Mutational analysis of a minibinder against a staphylococcal isomerase

The target was a putative peptidyl-prolyl cis-trans isomerase from Staphylococcus epidermidis.

Target sequence: MTNYPQLNKEIQDNEIKVVMHTNKGDMTFKLFPDIAPKTVENFVTHSKNGYYDGVTFHRVINDFMVQGGDPTATGMGGESIYGSAFEDEFSLEAFNLYGALSMANAGPNTNGSQFFIVQMKEVPENMLSQLADGGWPQPIVEAYGEKGGTPWLDQKHTVFGQLIEGESTLEDIANTKVGAQDKPVYDVVIESIDVEE

Starting binder sequence: LSEEAIELLKKVVSIIRNGEPEDIPEDLRKLLKERGAENIFIIENKKGKVFAFFDFEGKMFLVYALIFEEEREVRASPVGEADPDIEDAVNQ

This is the structural model for those sequences.
């Protein structure tokens, strides 16, 4: 029915369910292989092979996002399954809404293994009106207004999934004490990622 | 980073570190627009956390702080992967 898979918590036949188990609790996402096929393959393959096991959320900025997926925990590391950086997979169907699972990068077409989960809970009212004028779909503008997100990242970071359960875990991670470079004082660790196909 | 980007970052940091809370959003917008930054988004929440997102010379930047504190710890970062040059600019 809807062309916007993030607005529906039900997992469709063309979507993949994953459960990320962290030392702060679990988060369940649905992934969008039809929207971001290379990105989803990269994430799922790394998850199944244990690439993310023991990897931390090395950069946490409360009221914005939580970022992980770098086995070096420096913010400069992580590799794709393809042996090199790979292209962005932007969509007019997926957006950096609250709870979006999105790829970190170092500019256009530089995707590796790093990802972030959007945690910003508010989009300013004047920005919402500009999104509507700028051609964002009305259901998406409404979702940004109701739940928050980072619309200025749209078309700059590949969105490949959406949190459907575990908002309390996301909030607990986002509220962790951080030190220099926004690194958690006590590691927030991905213990494993279960992929349900 | 270019010298222009570093100088812009230092000016953004100075406004957030030293400015009056009610003036900071407009002062940031004015500076960033005058210097040719694009995609400027200044976000302030009820806790007094101010985020300045902007594009300059093909890079997206974030500078943020809690502005209700007397001594503001201003942090800057690229949006995405780490860049140590940005940390150096904030610390000067």
């Amino acid at each position: 029915m809807t062309n916007y898979p993030q607005l529906n918590k039900e997992i469709q036949d063309n979507e993949i369910k994953v459960v990320m188990h962290t030392n702060k609790g679990d988060m369940t996402f649905k992934l969008f292989p039809d929207i971001a096929p290379k990105t989803v393959e990269n994430f799922v393959t790394h998850s199944k092979n244990g690439y993310y096991d023991g990897v931390t959320f090395h950069r946490v900025i409360n009221d914005f996002m939580v970022q992980g997926g770098d086995p070096t925990a420096t913010g400069m590391g992580g590799e794709s399954i393809y042996g090199s950086a790979f292209e962005d997979e932007f969509s007019l169907e997926a957006f950096n809404l609250y709870g979006a699972l999105s790829m970190a990068n170092a500019g256009p077409n530089t995707n590796g293994s790093q990802f972030f989960i959007v945690q910003m809970k508010e989009v300013p009212e004047n920005m919402l009106s500009q999104l509507a004028d700028g051609g964002w779909p009305q259901p998406i503008v409404e979702a940004y207004g109701e739940k928050g997100g980072t619309p200025w990242l749209d078309q700059k970071h590949t969105v490949f999934g959406q949190l459907i359960e575990g908002e309390s875990t996301l909030e607990d991670i986002a509220n962790t004490k951080v030190g220099a470079q926004d690194k958690p004082v006590y590691d927030v660790v991905i213990e494993s990622i279960d992929v349900e196909e | 980073l270019s010298e222009e980007a570093i100088e812009l970052l230092k000016k953004v940091v100075s406004i957030i570190r030293n400015g009056e809370p009610e003036d900071i959003p407009e002062d940031l917008r004015k500076l960033l627009k005058e210097r040719g930054a694009e995609n400027i988004f200044i976000i302030e929440n009820k806790k007094g956390k101010v985020f300045a997102f902007f594009d300059f010379e093909g890079k997206m930047f974030l500078v943020y702080a809690l502005i209700f504190e007397e001594e503001r710890e201003v942090r800057a970062s690229p949006v995405g992967e780490a860049d140590p040059d940005i940390e150096d600019a904030v610390n000067q």

All structures and binding outcomes described here were computed, and none was measured.

Trial 1 introduced K46S+E81Q into two binder loops. K46 had no stable partner, while E81 lay against target N105, A106 and Q114, with a backbone hydrogen bond to N105. The variant was predicted to bind slightly better and became the running best. Q81 retained only the A106 contact, but S46 hydrogen-bonded to target E122 through both backbone and side chain, which may have outweighed that loss.

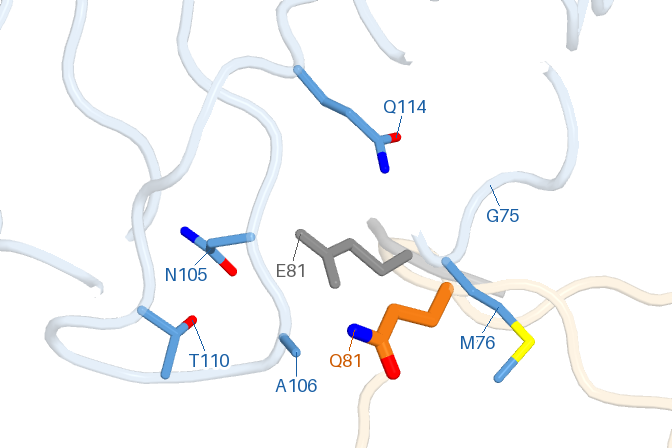
E81Q near target N105, A106 and Q114, with the old side chain in gray, the new one in orange and target residues in blue. Each close-up shows one of several predicted models, with close polar atoms joined by dashes; the text follows the consensus of the predictions, so the two can differ.

Trial 2 tested N45K+Y64I in the binder's first and third strands. N45 grazed target D63 and E122, whereas Y64 rested on target I61 and hydrogen-bonded to D182. Predicted binding after these mutations was far weaker. K45 touched D63, I64 reached only I61, and binder S46 lost its bonds to E122. Isoleucine lacks tyrosine's reach and hydroxyl, a plausible cause, although either mutation could have been responsible.

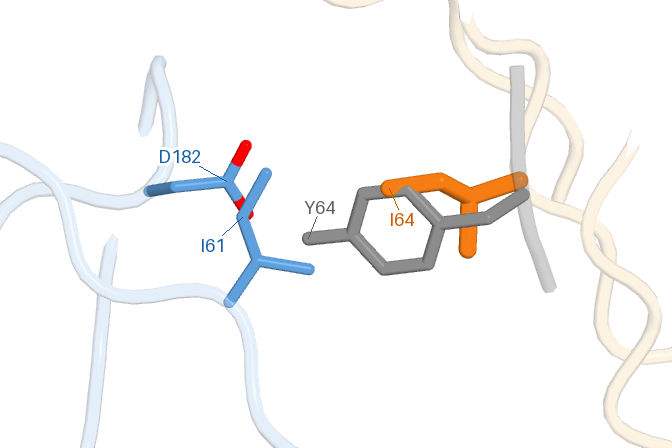
Y64I beside target I61 and D182.

Trial 3 made F41H+G80T. Binder F41, in the first strand, lay against target W152, and the loop residue G80 only brushed target Q67, G75 and N105. In the model, this form performed on a par with the running best and was not kept. H41 retained W152, while T80 hydrogen-bonded to Q67 and N105 and touched target A104 and H157. These added contacts brought no evident benefit.

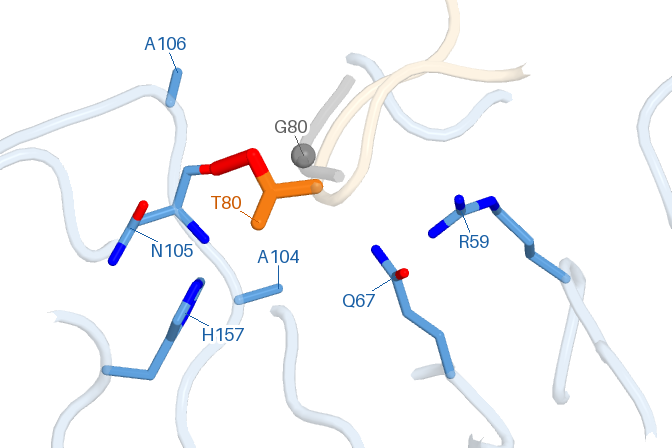
G80T among target Q67, A104, N105 and H157.

Trial 4 placed I43R+N45R in the first strand. Binder I43 sat among target M120, P124, M127 and W152, with N45 at the fringe of D63 and E122. The variant was predicted to bind far worse and could not be placed reliably on the target. A charged arginine probably suited the nonpolar patch around position 43 poorly, although N45R may also have contributed.

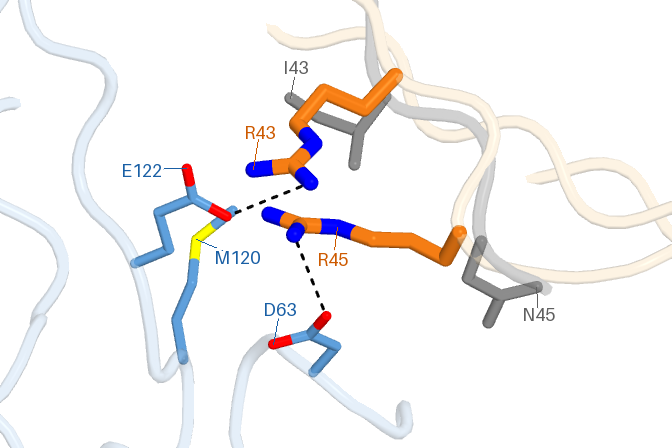
I43R+N45R near target D63, M120 and E122, with the old binder laid onto the new pose.

Trial 5 examined F41H alone, again replacing the binder ring beside target W152. Computed binding was about the same, and phenylalanine was retained. H41 touched target M127 and W152, suggesting that a smaller, more polar ring could serve at this part of the patch.

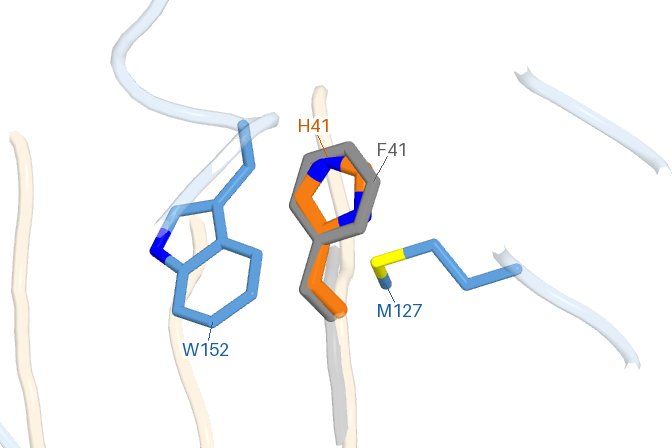
F41H beside target M127 and W152.

Trial 6 altered the third strand with L62R+Y64V. Binder L62 contacted target F64, and binder Y64 engaged target I61 and D182. This form was predicted to perform far worse than the running best, and its position on the target was uncertain. Placing a charge against an aromatic ring and removing the tyrosine's hydrogen bond were both plausible costs.

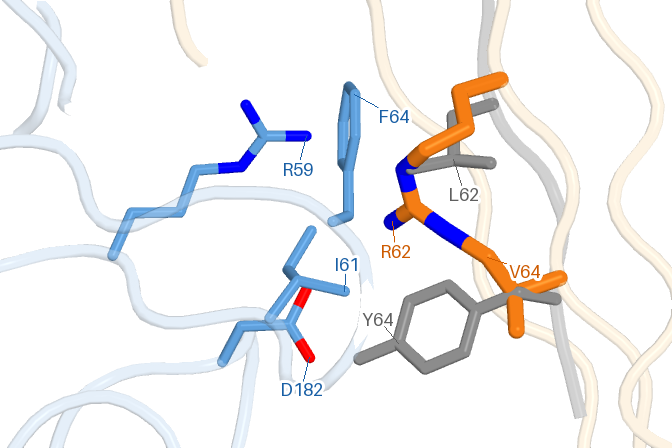
L62R+Y64V with target R59, I61, F64 and D182.

Trial 7 tested F41N+R75K. Binder F41 touched target W152, while R75, in the fourth strand, formed a salt bridge with target D182 and a hydrogen bond to the G179 backbone. The variant was predicted to bind about as well and was not adopted. N41 still met W152, and K75 reproduced both arginine interactions, presumably because lysine is also long and positively charged.

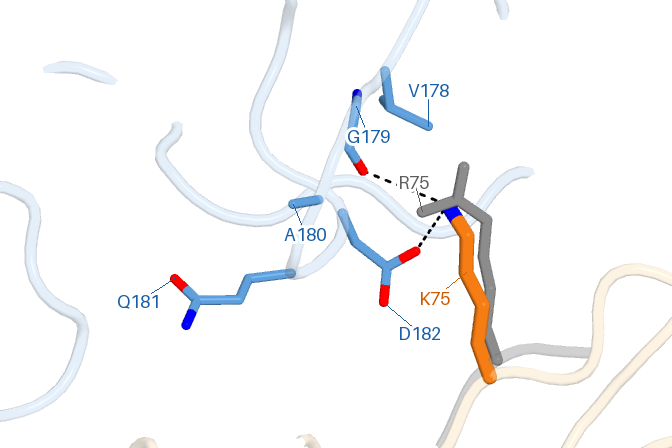
R75K near target G179 and D182.

Trial 8 introduced E87Q in the binder's third helix, where E87 leaned on target Q181. Modelled binding was essentially unchanged, and the running best stood. Q87 kept that contact, which apparently did not require a negative charge.

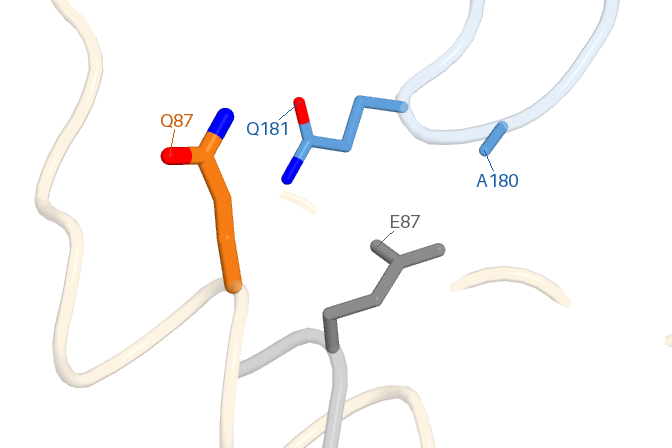
E87Q beside target A180 and Q181.

Trial 9 made F41Y+R75I, changing the binder ring at target W152 and the arginine that held target G179 and D182. The computed performance was on a par with the running best, which was retained. Y41 touched target M127 and W152, while I75 scarcely reached D182. The salt bridge thus seemed dispensable, although new polar contacts elsewhere, to target D63 and R59, may have compensated.

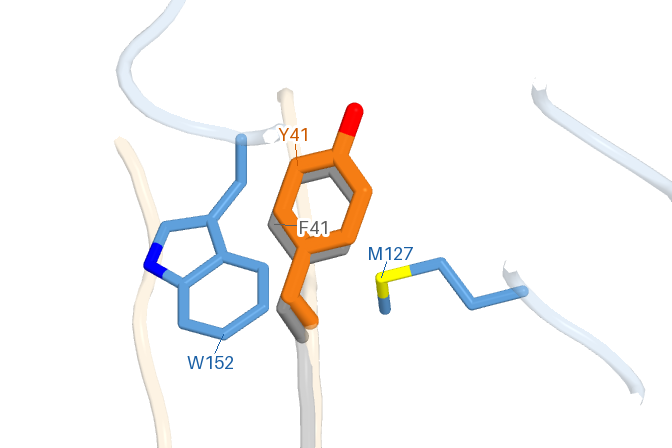
F41Y beside target M127 and W152.

Trial 10 tested A82S+E87Q. The binder loop residue A82 skimmed target T74, G75 and M76, and E87 touched target Q181. The variant was predicted to bind better and became the running best. S82 hydrogen-bonded to target R59 and the Q181 backbone, Q87 lost steady contact, and binder P84 met Q181. Since E87Q alone had been neutral, the new serine hydroxyl was the likelier source of the gain.

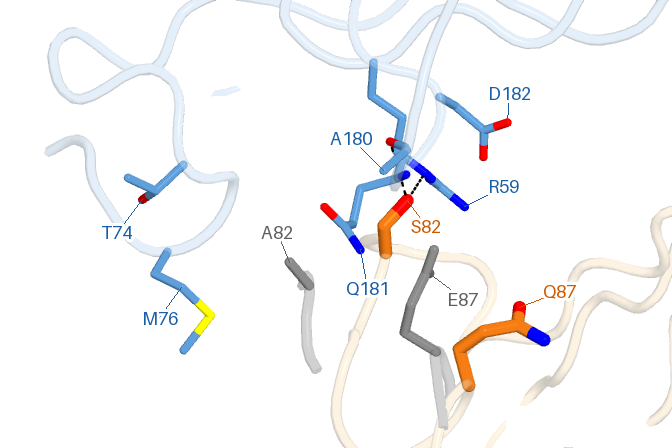
A82S+E87Q with target R59, T74, M76 and Q181.

Trial 11 made F41Y+S82A. Binder F41 lay against target M127 and W152, and S82 linked target R59 and Q181. Predicted binding after these mutations was weaker. Y41 kept both partners, but A82 engaged target G75 instead, and binder D55 lost its salt bridge to target K156. As tyrosine had been tolerated in trial 9, the missing serine hydroxyl was the more probable cause.

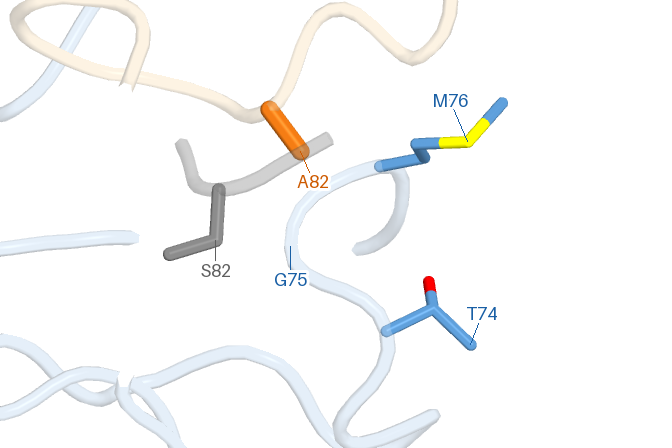
S82A near target T74, G75 and M76, with the old binder laid onto the new pose.

Trial 12 introduced G80T+D83S. The backbone of binder G80 hydrogen-bonded to target Q67, while D83 had no lasting contact. This form was modelled to perform level with the running best and was set aside. T80 kept Q67 and added target A104, N105, F116 and H157. The S83 backbone bonded to target Q181 as binder S82 lost its own bond there, so gains and losses may have cancelled.

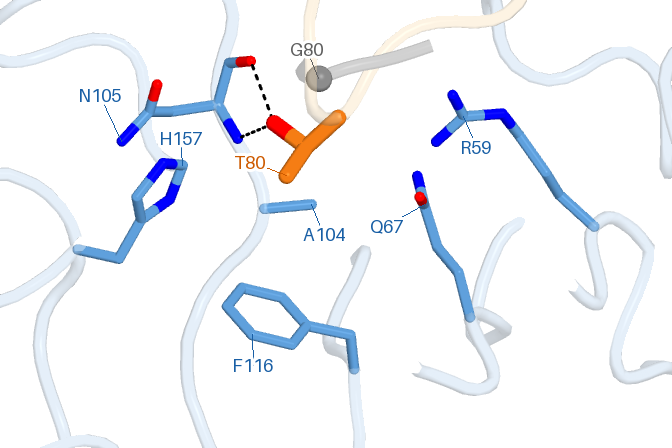
G80T among target Q67, A104, N105, F116 and H157.

Trial 13 tested I24V+G80T. Binder I24, in the second helix, had no stable target contact, and G80 bonded to target Q67. The variant was predicted to bind worse. V24 stayed out of contact and T80 sat as in trial 12, but hydrogen bonds to target N62, D63 and Q181 disappeared. G80T had twice been tolerated, so valine may have disturbed the binder's internal packing, though the contacts could not establish this.

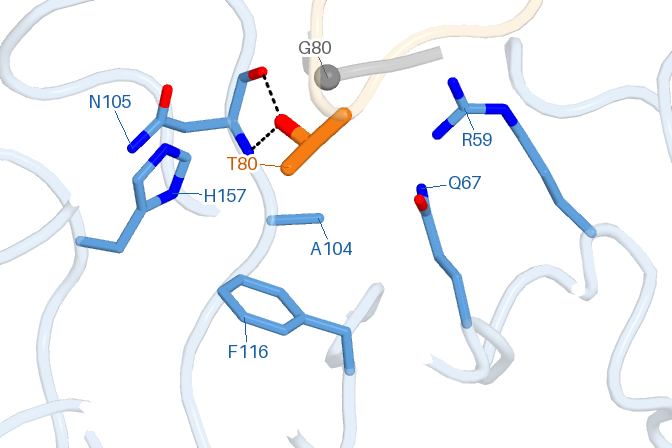
G80T with target R59, Q67, N105, F116 and H157.

Trial 14 made L1M+P84E. The binder's terminal L1 had no regular partner, and P84, in the third helix, rested against target Q181. Computed binding was weaker. M1 remained unengaged, E84 hardly met Q181, and binder F51 lost contact with target F64. The rigid proline may have helped to position the adjoining loop, although its effect was not isolated.

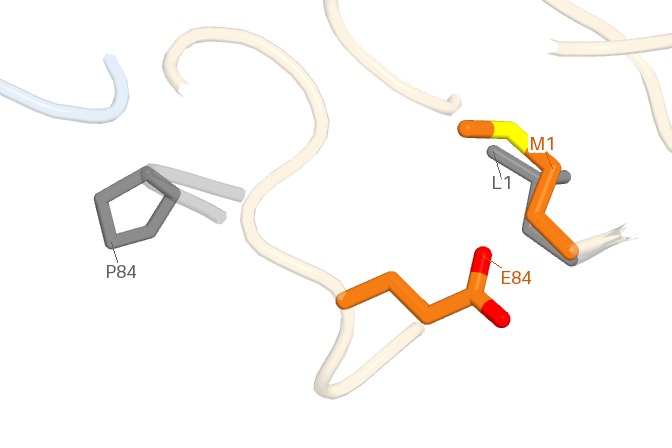
L1M+P84E, with the old binder laid onto the new pose and no target residue near enough to be drawn.

Trial 15 introduced M60E in the third strand, where binder M60 contacted target L153 and K156. This form was predicted to perform slightly better than the running best and replaced it. E60 gave up L153 but formed a salt bridge with K156 and a hydrogen bond to target H157. A carboxylate probably complemented this basic, polar site better than methionine had.

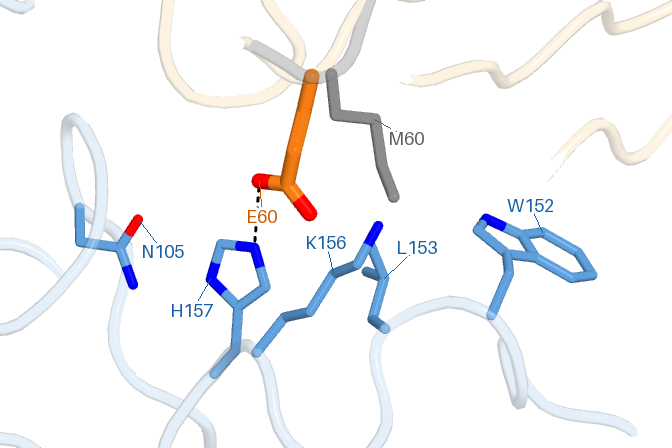
M60E beside target L153, K156 and H157.

Trial 16 applied F41H+G80T to the new running best, in which binder F41 touched target M127 and W152 and G80 bonded to target Q67. The variant was predicted to bind about as well and was not kept. H41 preserved both contacts, and T80 again reached target A104, N105, F116 and H157. Binder S82, however, released target R59 and Q181, suggesting that the loop had traded one anchor for another.

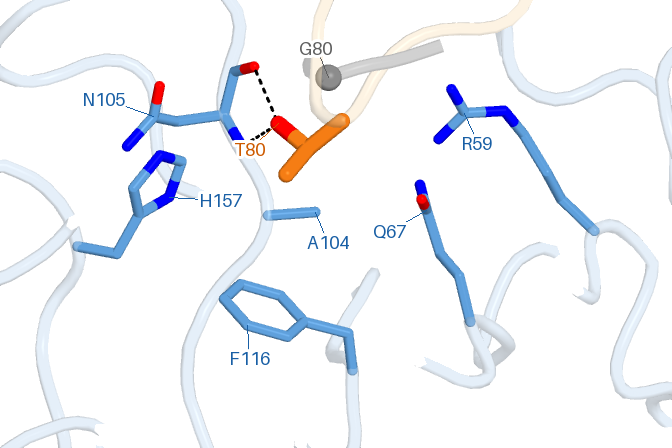
G80T near target Q67, A104, F116 and H157.

Trial 17 tested E60Y+Q81D. Binder E60 held target K156 and H157, while Q81 only grazed target R59, G75 and M76. Predicted binding after these mutations was weaker. Y60 made marginal contact with target G107 and P108, as did D81 with N105 and A106. The loss of the salt bridges from binder E60 and D55 to K156 offered a likely explanation, though Q81D could have contributed.

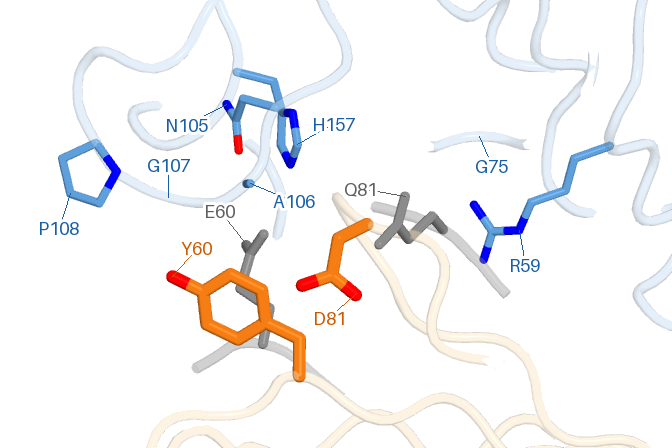
E60Y+Q81D with target N105, A106, G107, P108 and H157.

The best design overall came from trial 15 and carried K46S+M60E+E81Q+A82S+E87Q. It was predicted to bind far better than the starting design, with a confidently modelled interface.

Final binder sequence: LSEEAIELLKKVVSIIRNGEPEDIPEDLRKLLKERGAENIFIIENSKGKVFAFFDFEGKEFLVYALIFEEEREVRASPVGQSDPDIQDAVNQ

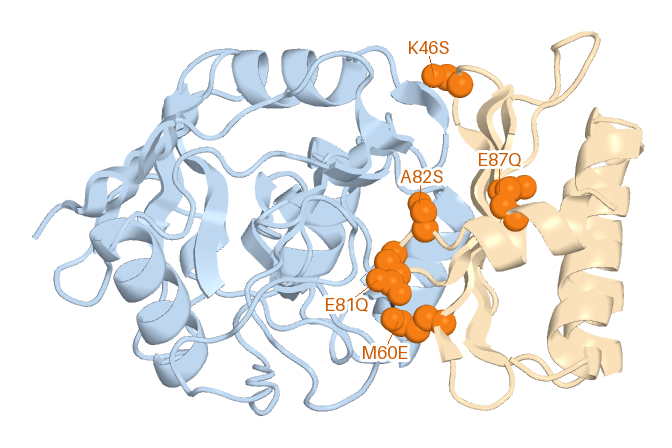
The final complex, with the target in pale blue, the binder in pale orange and the side chains that differ from the start as orange spheres.

The predictions favored a nonpolar binder face, with I43 against target P124, M127 and W152, and with F51, F53 and L62 around target F64. Beside it they favored tyrosine at binder position 64, spanning target I61 and D182. The surrounding sites preferred matched polar groups: glutamate at 60 for target K156 and H157, serine at 82 for target R59 and Q181 and, less certainly, serine at 46 for target E122 and proline at 84 against Q181.

Binder positions 41, 75 and 87 tolerated the substitutions tried, and threonine at 80 added contacts without improving predicted binding. The combinations most clearly to avoid put arginine at 43 or 62, a basic residue at 45, or a short aliphatic side chain at 64, although these mutations were tested only in pairs and their individual costs remained unresolved.